The target is an S24 family peptidase from Bacillaceae, and the sequence used here may be a single domain of the protein.

Target sequence: MLNNSFELEVAGNAMEPVLIEGDEIAVDIKLNPRTNGKDLAVIEVDGNYHICRLARFGRQLLMLHDNGPTVAIGEDRVKIIGKVVGATNYSINENNHSAANTMAIA

The binder is a nanobody, numbered sequentially along its chain rather than by an antibody scheme.

Starting design: QVQLQESGGGVVGPGGSLRLACAFSGRTFSRYDMAWFRQTPGEERDFVAAIDSEDGETSYGDFVEGRFTITRDNAKNTVNLQMNFLKPEDTADYYCAAARRDSGTFTIVYWGQGTQVTVSS

Folding the sequences together gives this model.
């Protein structure tokens, strides 16, 4: 598998405690996150990047937040950027711990 | 017209179990993804679980932590939510929802009226 990862910084608290503001996440653009609520994904909606887990329901993708509301979006409005494969948060990557959820533009 | 009727809610102590059921009628059940959502007063509905119409794949909100199981019974046109190890945080109105999987030009979500689950010490 080719490593097609890039890094983003987490802003906000929507994915606490798994991702904390200031955490750096690695996103692999060649991996499709599962739509069963388990994987962390980065998606683009209306020009903005979001970090969330995904579930599929009818023609909608559900943005699932560990510390925030579920947001339903028509699947035709969502571009899945990739799967989160690493982070400085202890649950994914054991590294310097900081609290962040970043909305970052690639 | 899809009709959804939830049942099985009630009051239970922490660590207890409840089994919710949702009866589906009015259309061909096998064409619909089914889901459970929950809502506390003043908040938007939050996703609990879904089960795919095509292959029965299941999805769960992260707060479920393996405690809930969604199943569907095509013979009875029902979807169920088995809830185990209930916590006070699970207190909410639980809503059944249905949506078509096929590639129509727009998405309609049908909702039930809700059934209250109260987990109290």
């Amino acid at each position: 598998m080719l490593n097609n990862s890039f890094e983003l910084e987490v802003a906000g608290n929507a994915m606490e405690p798994v991702l904390i503001e200031g955490d750096e996440i690695a996103v692999d653009i060649k991996l499709n996150p599962r739509t069963n609520g388990k994987d962390l994904a980065v998606i683009e909606v209306d020009g903005n990047y979001h970090i969330c887990r995904l579930a599929r329901f009818g023609r909608q993708l559900l943005m699932l937040h560990d510390n925030g509301p579920t947001v339903a979006i028509g699947e035709d409005r969502v571009k899945i950027i990739g799967k989160v494969v690493g982070a400085t948060n202890y649950s994914i990557n054991e590294n310097n711990h900081s609290a962040a959820n970043t909305m970052a533009i690639a | 017209q899809v009709q959804l009727q939830e049942s099985g809610g009630g009051v239970v102590g922490p660590g207890g179990s409840l089994r919710l059921a949702c009866a589906f009628s009015g259309r061909t059940f096998s064409r619909y993804d089914m889901a459970w959502f929950r809502q506390t007063p003043g908040e938007e509905r939050d996703f609990v679980a879904a089960i795919d119409s095509e292959d029965g794949e299941t999805s769960y909100g992260d707060f479920v932590e393996g405690r809930f199981t969604i199943t569907r019974d095509n013979a009875k046109n029902t979807v169920n939510l088995q809830m185990n190890f209930l916590k006070p945080e699970d207190t909410a109105d639980y809503y059944c929802a249905a949506a078509r999987r096929d590639s129509g030009t727009f998405t309609i979500v049908y909702w039930g009226q809700g059934t209250q689950v109260t987990v109290s010490s």

The site on the target combines strand residues Arg53, Ala55, Arg56, Phe57, Gln60, Leu62 and Leu64 with loop residues Thr35, Asn36, Gly37, Gly58, Arg59, Asp66 and Thr70. At the start, the nanobody's CDR1 and CDR3 gather around target Phe57, while its framework Phe47 rests on target Ala55, Leu62, Leu64 and Thr70. All structures and binding effects described here are computed, and none is measured.

The first mutant combines A97P, R101K and S103A in CDR3 and is predicted to stabilize the complex. Pro97 lies against target Phe57 as the alanine did, and position 103 still only grazes target Arg59. Arg101 rested on target Gly58, whereas Lys101 sits near the like-charged target Arg56, and binder Ser59 loses its hydrogen bond to the backbone of target Thr35. These contacts do not explain the gain, and no one replacement can be credited. All three enter the working design.

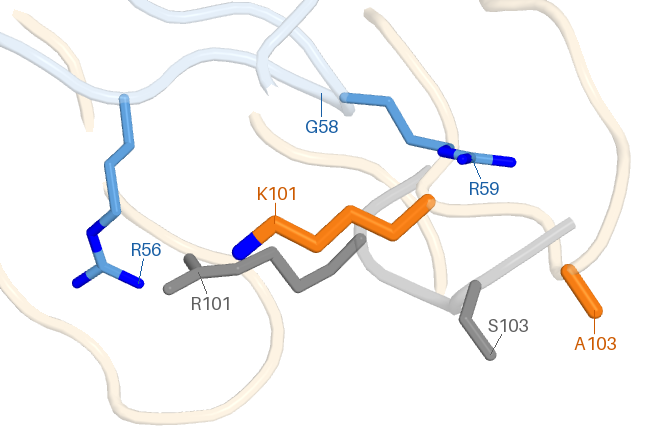
R101K and S103A near target Arg56, Gly58 and Arg59, with old side chains in gray, new ones in orange and target residues in blue. Here and below, any dashes link polar atoms that lie close in one sampled model; some don't hold up in repeat predictions, and the text doesn't count them.

A99S, in CDR3, gives a predicted loss. The serine touches target Phe57 as the alanine did, but the nanobody shifts on the target. A hydroxyl probably suits this aromatic contact less well than a plain methyl group, and Ala99 stays.

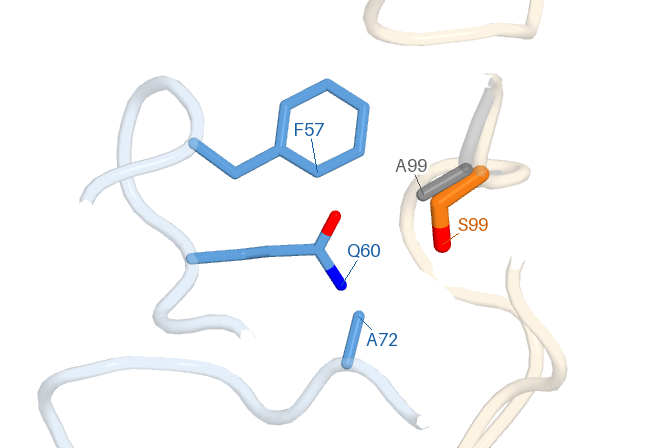
A99S with target Phe57, Gln60 and Ala72, the old binder laid onto the new pose.

Together, D33G, R100Q and F106L are predicted to destabilize the complex greatly, and no reliable binding arrangement emerges. In the working design, Asp33 of CDR1 lies against target Phe57 and Gly58 and hydrogen-bonds to the Gly58 backbone. In CDR3, Arg100 only brushes Gly58 and Phe106 makes no lasting contact. Removing the aspartate is the likeliest cause, though this mutant cannot separate the three.

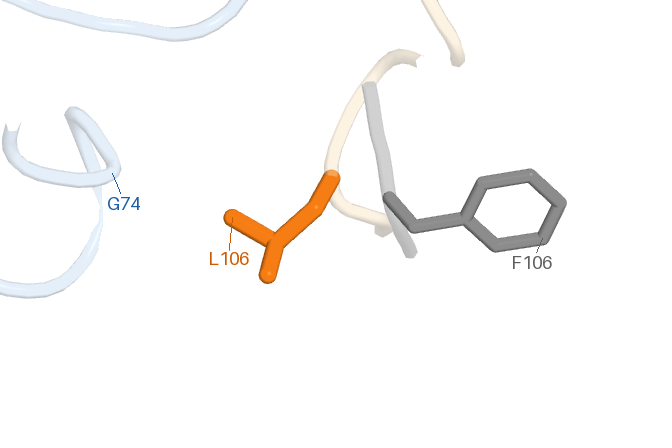
F106L near target Gly74, the mutant laid onto the earlier design's pose.

With D55G in CDR2, the prediction is a loss. Binder Asp55 forms a salt bridge with target Arg56, and with glycine the nanobody's placement becomes uncertain. Losing the charge pair is a plausible cause, as is the added loop flexibility. The aspartate is kept.

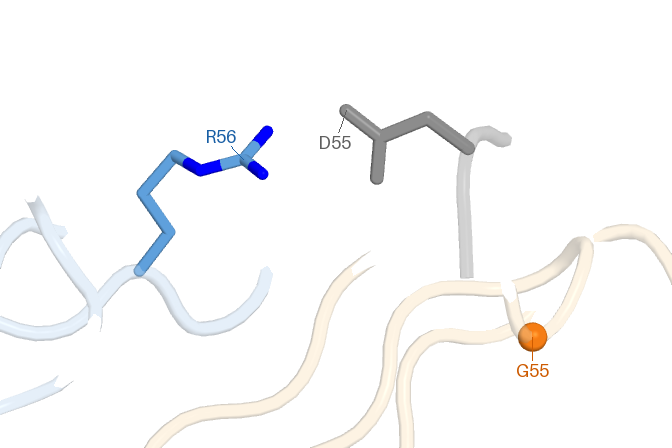
D55G beside target Arg56, the mutant laid onto the earlier design's pose.

G104V is predicted to destabilize the complex. The backbone of Gly104, in CDR3, hydrogen-bonds to target Arg59, whereas that of Val104 bonds to target Arg77 in a different pose. A branched residue may be unable to adopt the loop shape that glycine allows, and the working design is unchanged.

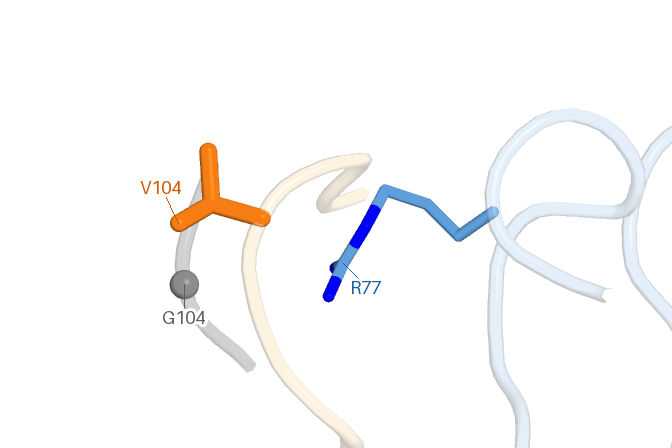
G104V with target Arg77, the old binder laid onto the new pose.

I108P, also in CDR3, brings a predicted gain. Neither isoleucine nor proline holds a steady contact with the target, so the contacts offer no explanation. Proline restricts the backbone and might help to position its neighbours, binder Thr107 and Val109, which touch target Arg59 and Phe57 respectively. Pro108 joins the working design.

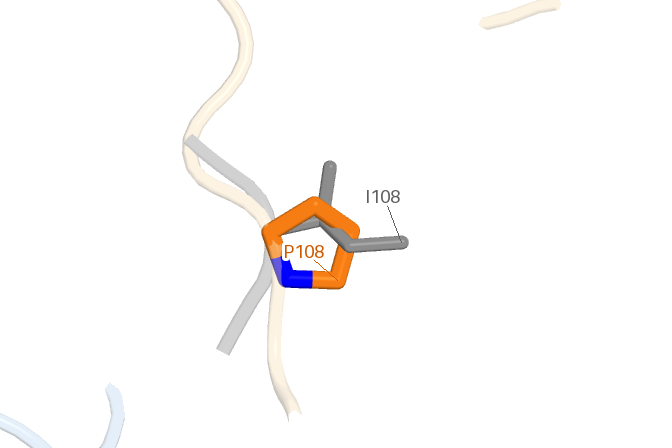
I108P, with no target residue close enough to be drawn.

The mutant carrying D33T, A99M and G104K shows a large predicted loss and finds no dependable pose. It alters the Asp33 hydrogen bond to target Gly58, the Ala99 contact with target Phe57 and the glycine whose backbone meets target Arg59. Methionine could crowd the phenyl ring and lysine could repel the arginine, but their shares are unknown. None is retained.

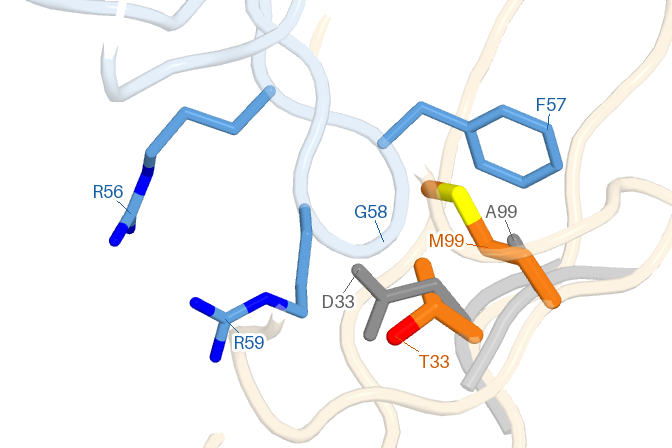
A99M and D33T by target Arg56, Phe57, Gly58 and Arg59, the mutant laid onto the earlier design's pose.

Combining A98W, A99Y and K101Q in CDR3 is predicted to be strongly destabilizing. In the working design, Ala98 skims target Phe57, Ala99 rests against it, and Lys101 touches target Gly58 close to Arg56. The mutant cannot be placed with confidence. Two large rings in place of methyl groups may leave Phe57 no room, although the glutamine's effect is not isolated.

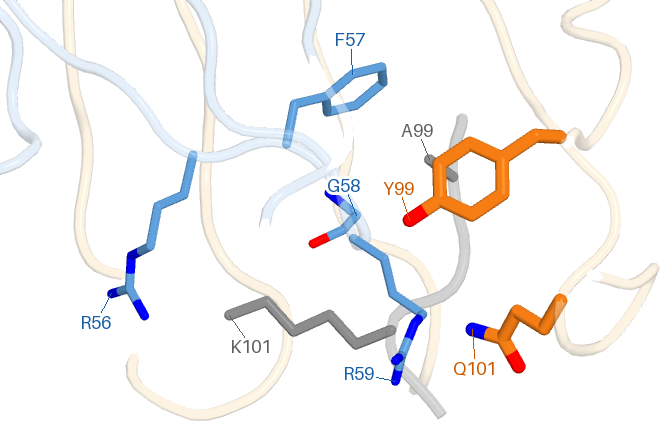
A99Y and K101Q by target Arg56, Phe57, Gly58 and Arg59, the mutant laid onto the earlier design's pose.

D33L on its own produces a large predicted loss. The nanobody takes a different pose, in which Leu33 meets target Phe57 and Gln60 and the hydrogen bond to target Gly58 is gone. Leucine is close to aspartate in size and shape, which suggests that the position needs the polar group as well as the packing.

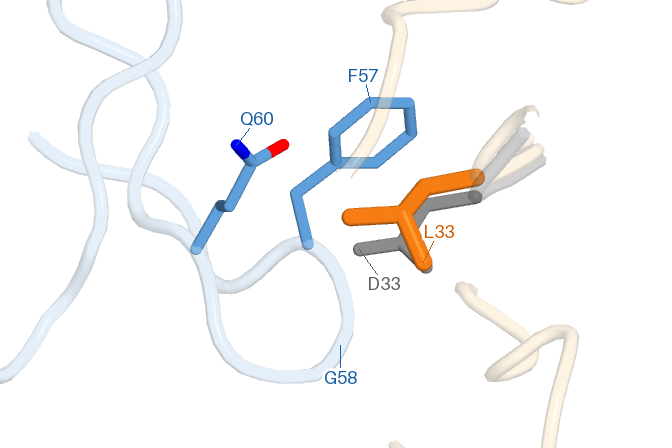
D33L with target Phe57, Gly58 and Gln60, the old binder laid onto the new pose.

D33G alone is also predicted to destabilize the complex severely. Glycine has no side chain to bond with target Gly58, and in the altered pose it scarcely reaches target Phe57. This replacement could therefore be enough to account for the loss seen when it was combined with R100Q and F106L. Asp33 remains.

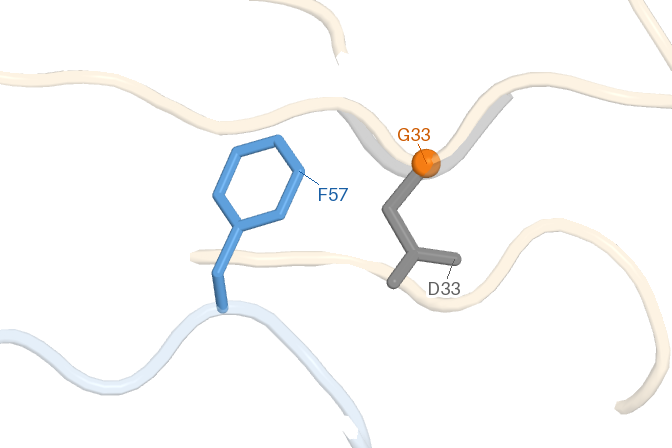
D33G with target Phe57, the old binder laid onto the new pose.

For V109L in CDR3, the predicted loss is large. Val109 sits against target Phe57, but Leu109 lies on target Leu62, Thr70, Val71 and Ala72, with the nanobody docked differently. The longer side chain apparently does not fit beside the ring, and its new contacts do not compensate. Valine is kept.

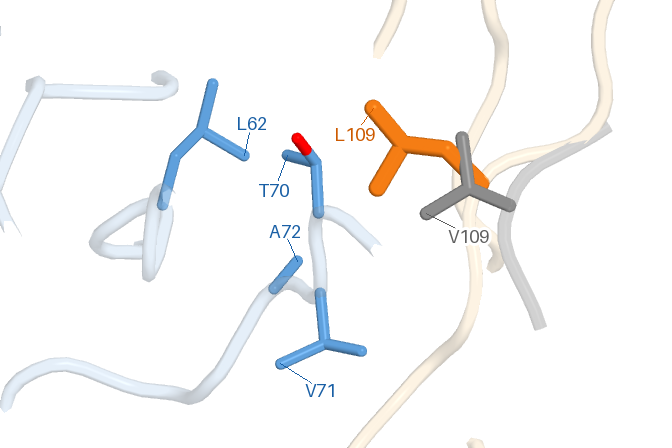
V109L with target Leu62, Thr70, Val71 and Ala72, the old binder laid onto the new pose.

T107W is predicted to destabilize the complex. Thr107 in CDR3 rests on target Arg59, while the tryptophan finds no steady partner. The pose shifts, and binder Lys101 loses its contact with target Gly58. Tryptophan can stack well on arginine, but here it seems too bulky for the loop to stay seated, and it is dropped.

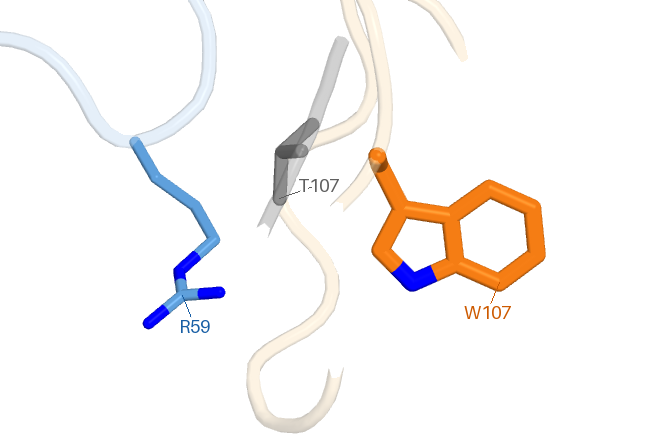
T107W near target Arg59.

A large predicted loss follows from D33G, P97R and G104A, with no trustworthy pose. The glycine removes the side-chain bond to target Gly58, arginine replaces the compact proline against target Phe57, and alanine alters the residue whose backbone bonds to target Arg59. Since D33G is very damaging alone, this mutant says little about the other two.

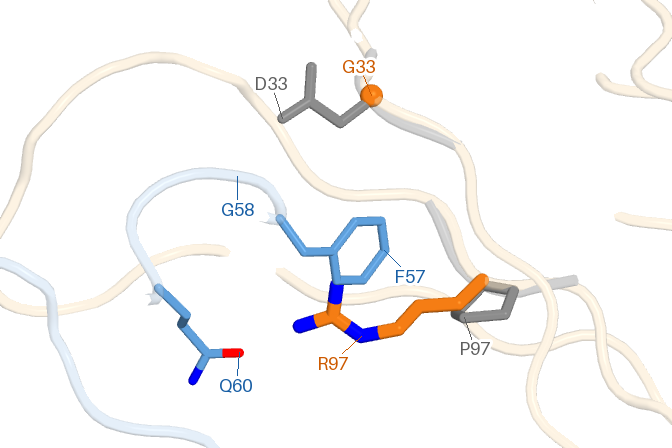
D33G and P97R by target Phe57, Gly58 and Gln60, the mutant laid onto the earlier design's pose.

A35V, in CDR1, is predicted to destabilize the complex greatly. Both alanine and valine touch target Phe57, but with valine the nanobody adopts another pose. The added methyl groups probably occupy space that the ring needs, so greater hydrophobicity is no help. The working design keeps Ala35.

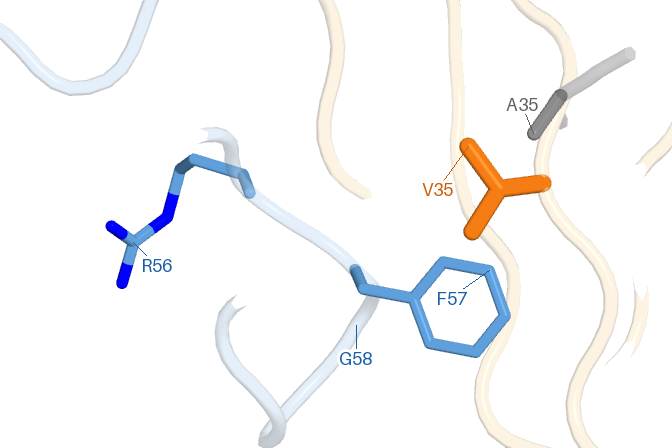
A35V with target Arg56, Phe57 and Gly58.

D33W results in a large predicted loss. The aspartate's packing on target Phe57 and Gly58 and its bond to the Gly58 backbone give way to an uncertain placement. Tryptophan, like leucine and glycine, lacks a side-chain oxygen to accept that bond, and its bulk may add a clash.

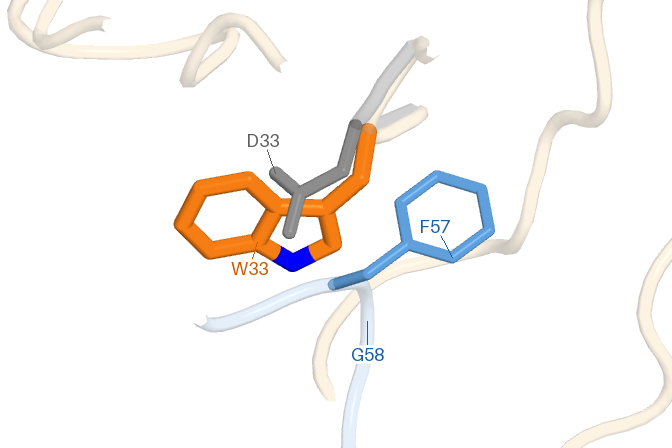
D33W by target Phe57 and Gly58, the mutant laid onto the earlier design's pose.

R100A, in CDR3, is predicted to stabilize the complex. Arginine and alanine both make only glancing contact with target Gly58 and Arg59, so no new interaction accounts for the gain. One possibility is that removing a positive charge eases the approach to a site bearing Arg56 and Arg59. Ala100 is carried into the working design.

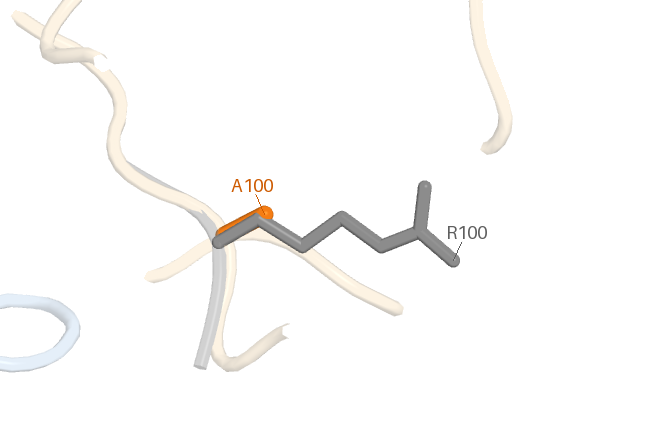
R100A, with no target residue close enough to be drawn.

Made together, D33S, A35V and G104D give a large predicted loss, and the nanobody has no well-defined position. Serine may be too short to reproduce the Asp33 bond to target Gly58, and Val35, beside target Phe57, is already very unfavorable alone. Gly104 only brushes target Arg59 in the current working design, and the effect of aspartate there cannot be separated out.

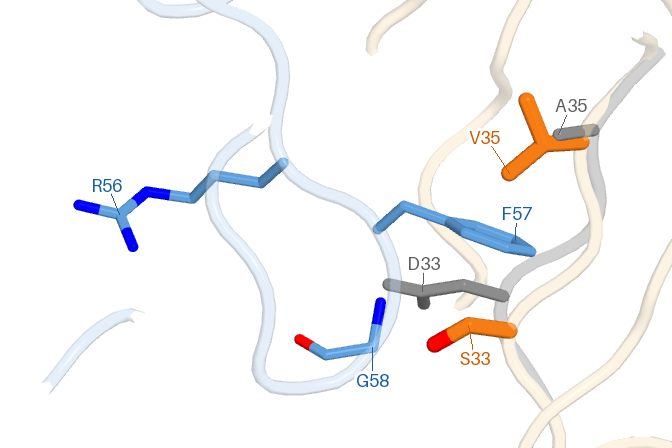
D33S and A35V by target Arg56, Phe57 and Gly58, the mutant laid onto the earlier design's pose.

D33L, now in the design containing Ala100, is again predicted to be strongly destabilizing. As before, the pose changes and leucine meets target Phe57 and Gln60, giving up the hydrogen bond to target Gly58. The preference for aspartate holds in both backgrounds.

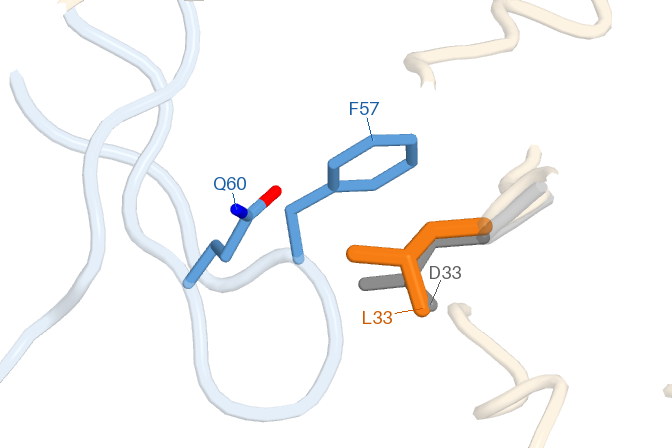
D33L with target Phe57 and Gln60, the old binder laid onto the new pose.

With A99L, the complex suffers a large predicted loss. Leucine still touches target Phe57, but also reaches target Gln60 and Ala72 in a different pose. Taken with the serine result, this suggests that position 99 needs a side chain that is both small and nonpolar, and alanine stays.

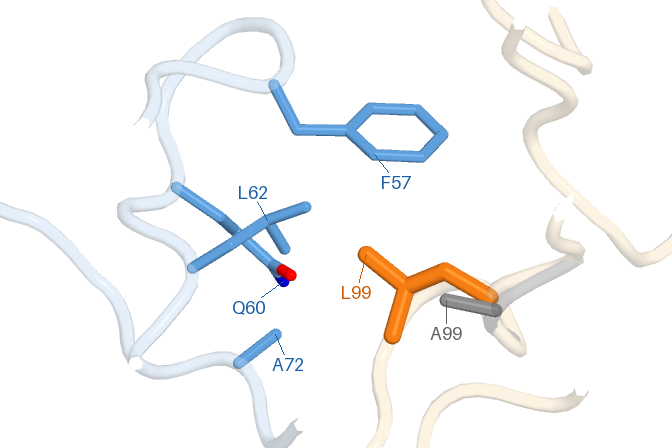
A99L with target Phe57, Gln60, Leu62 and Ala72, the old binder laid onto the new pose.

The best design overall carries A97P, R100A, R101K, S103A and I108P, all in CDR3. It shows a large predicted gain over the start, and its interface is modelled with confidence.

Final design: QVQLQESGGGVVGPGGSLRLACAFSGRTFSRYDMAWFRQTPGEERDFVAAIDSEDGETSYGDFVEGRFTITRDNAKNTVNLQMNFLKPEDTADYYCPAAAKDAGTFTPVYWGQGTQVTVSS

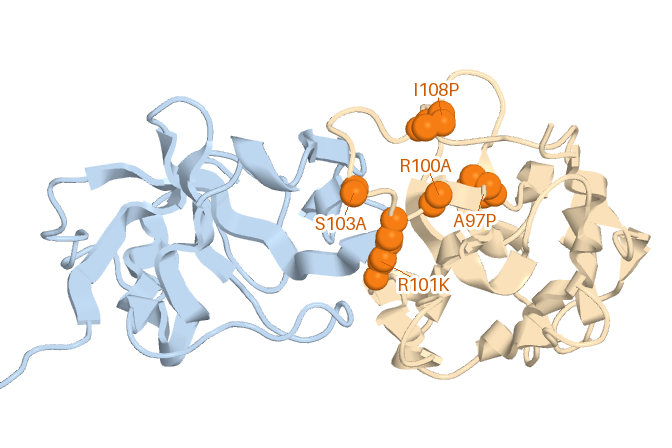
The whole final complex, with the target in pale blue, the binder in pale orange and side chains that differ from the start as orange spheres.

Against this target, the predictions favor a close fit around its Phe57, built from compact nonpolar binder residues: Ala35, Pro97, Ala99 and Val109. Binder Asp33 completes that fit and hydrogen-bonds to the backbone of target Gly58, and every substitute tried alone brings a large predicted loss. Binder Lys101 and Thr107 cover target Gly58 and Arg59. The predictions also prefer Asp55 to glycine, perhaps for its pairing with target Arg56, although that salt bridge is not among the final modelled contacts.

Elsewhere, binder Phe47 covers target Ala55, Leu62, Leu64 and Thr70, binder Ser59 and Tyr60 meet target Asn36, and binder Asp62 lies against the like-charged target Asp66. These positions are not varied, so their preferences are unknown.

The predictions argue against enlarging binder positions 35, 99 or 109, putting a hydroxyl at 99, replacing Asp33, or placing valine at 104 or tryptophan at 107. They favor leaving the residues around target Phe57 compact and tuning CDR3 where it makes little or no contact, as with alanine at 100 and proline at 108.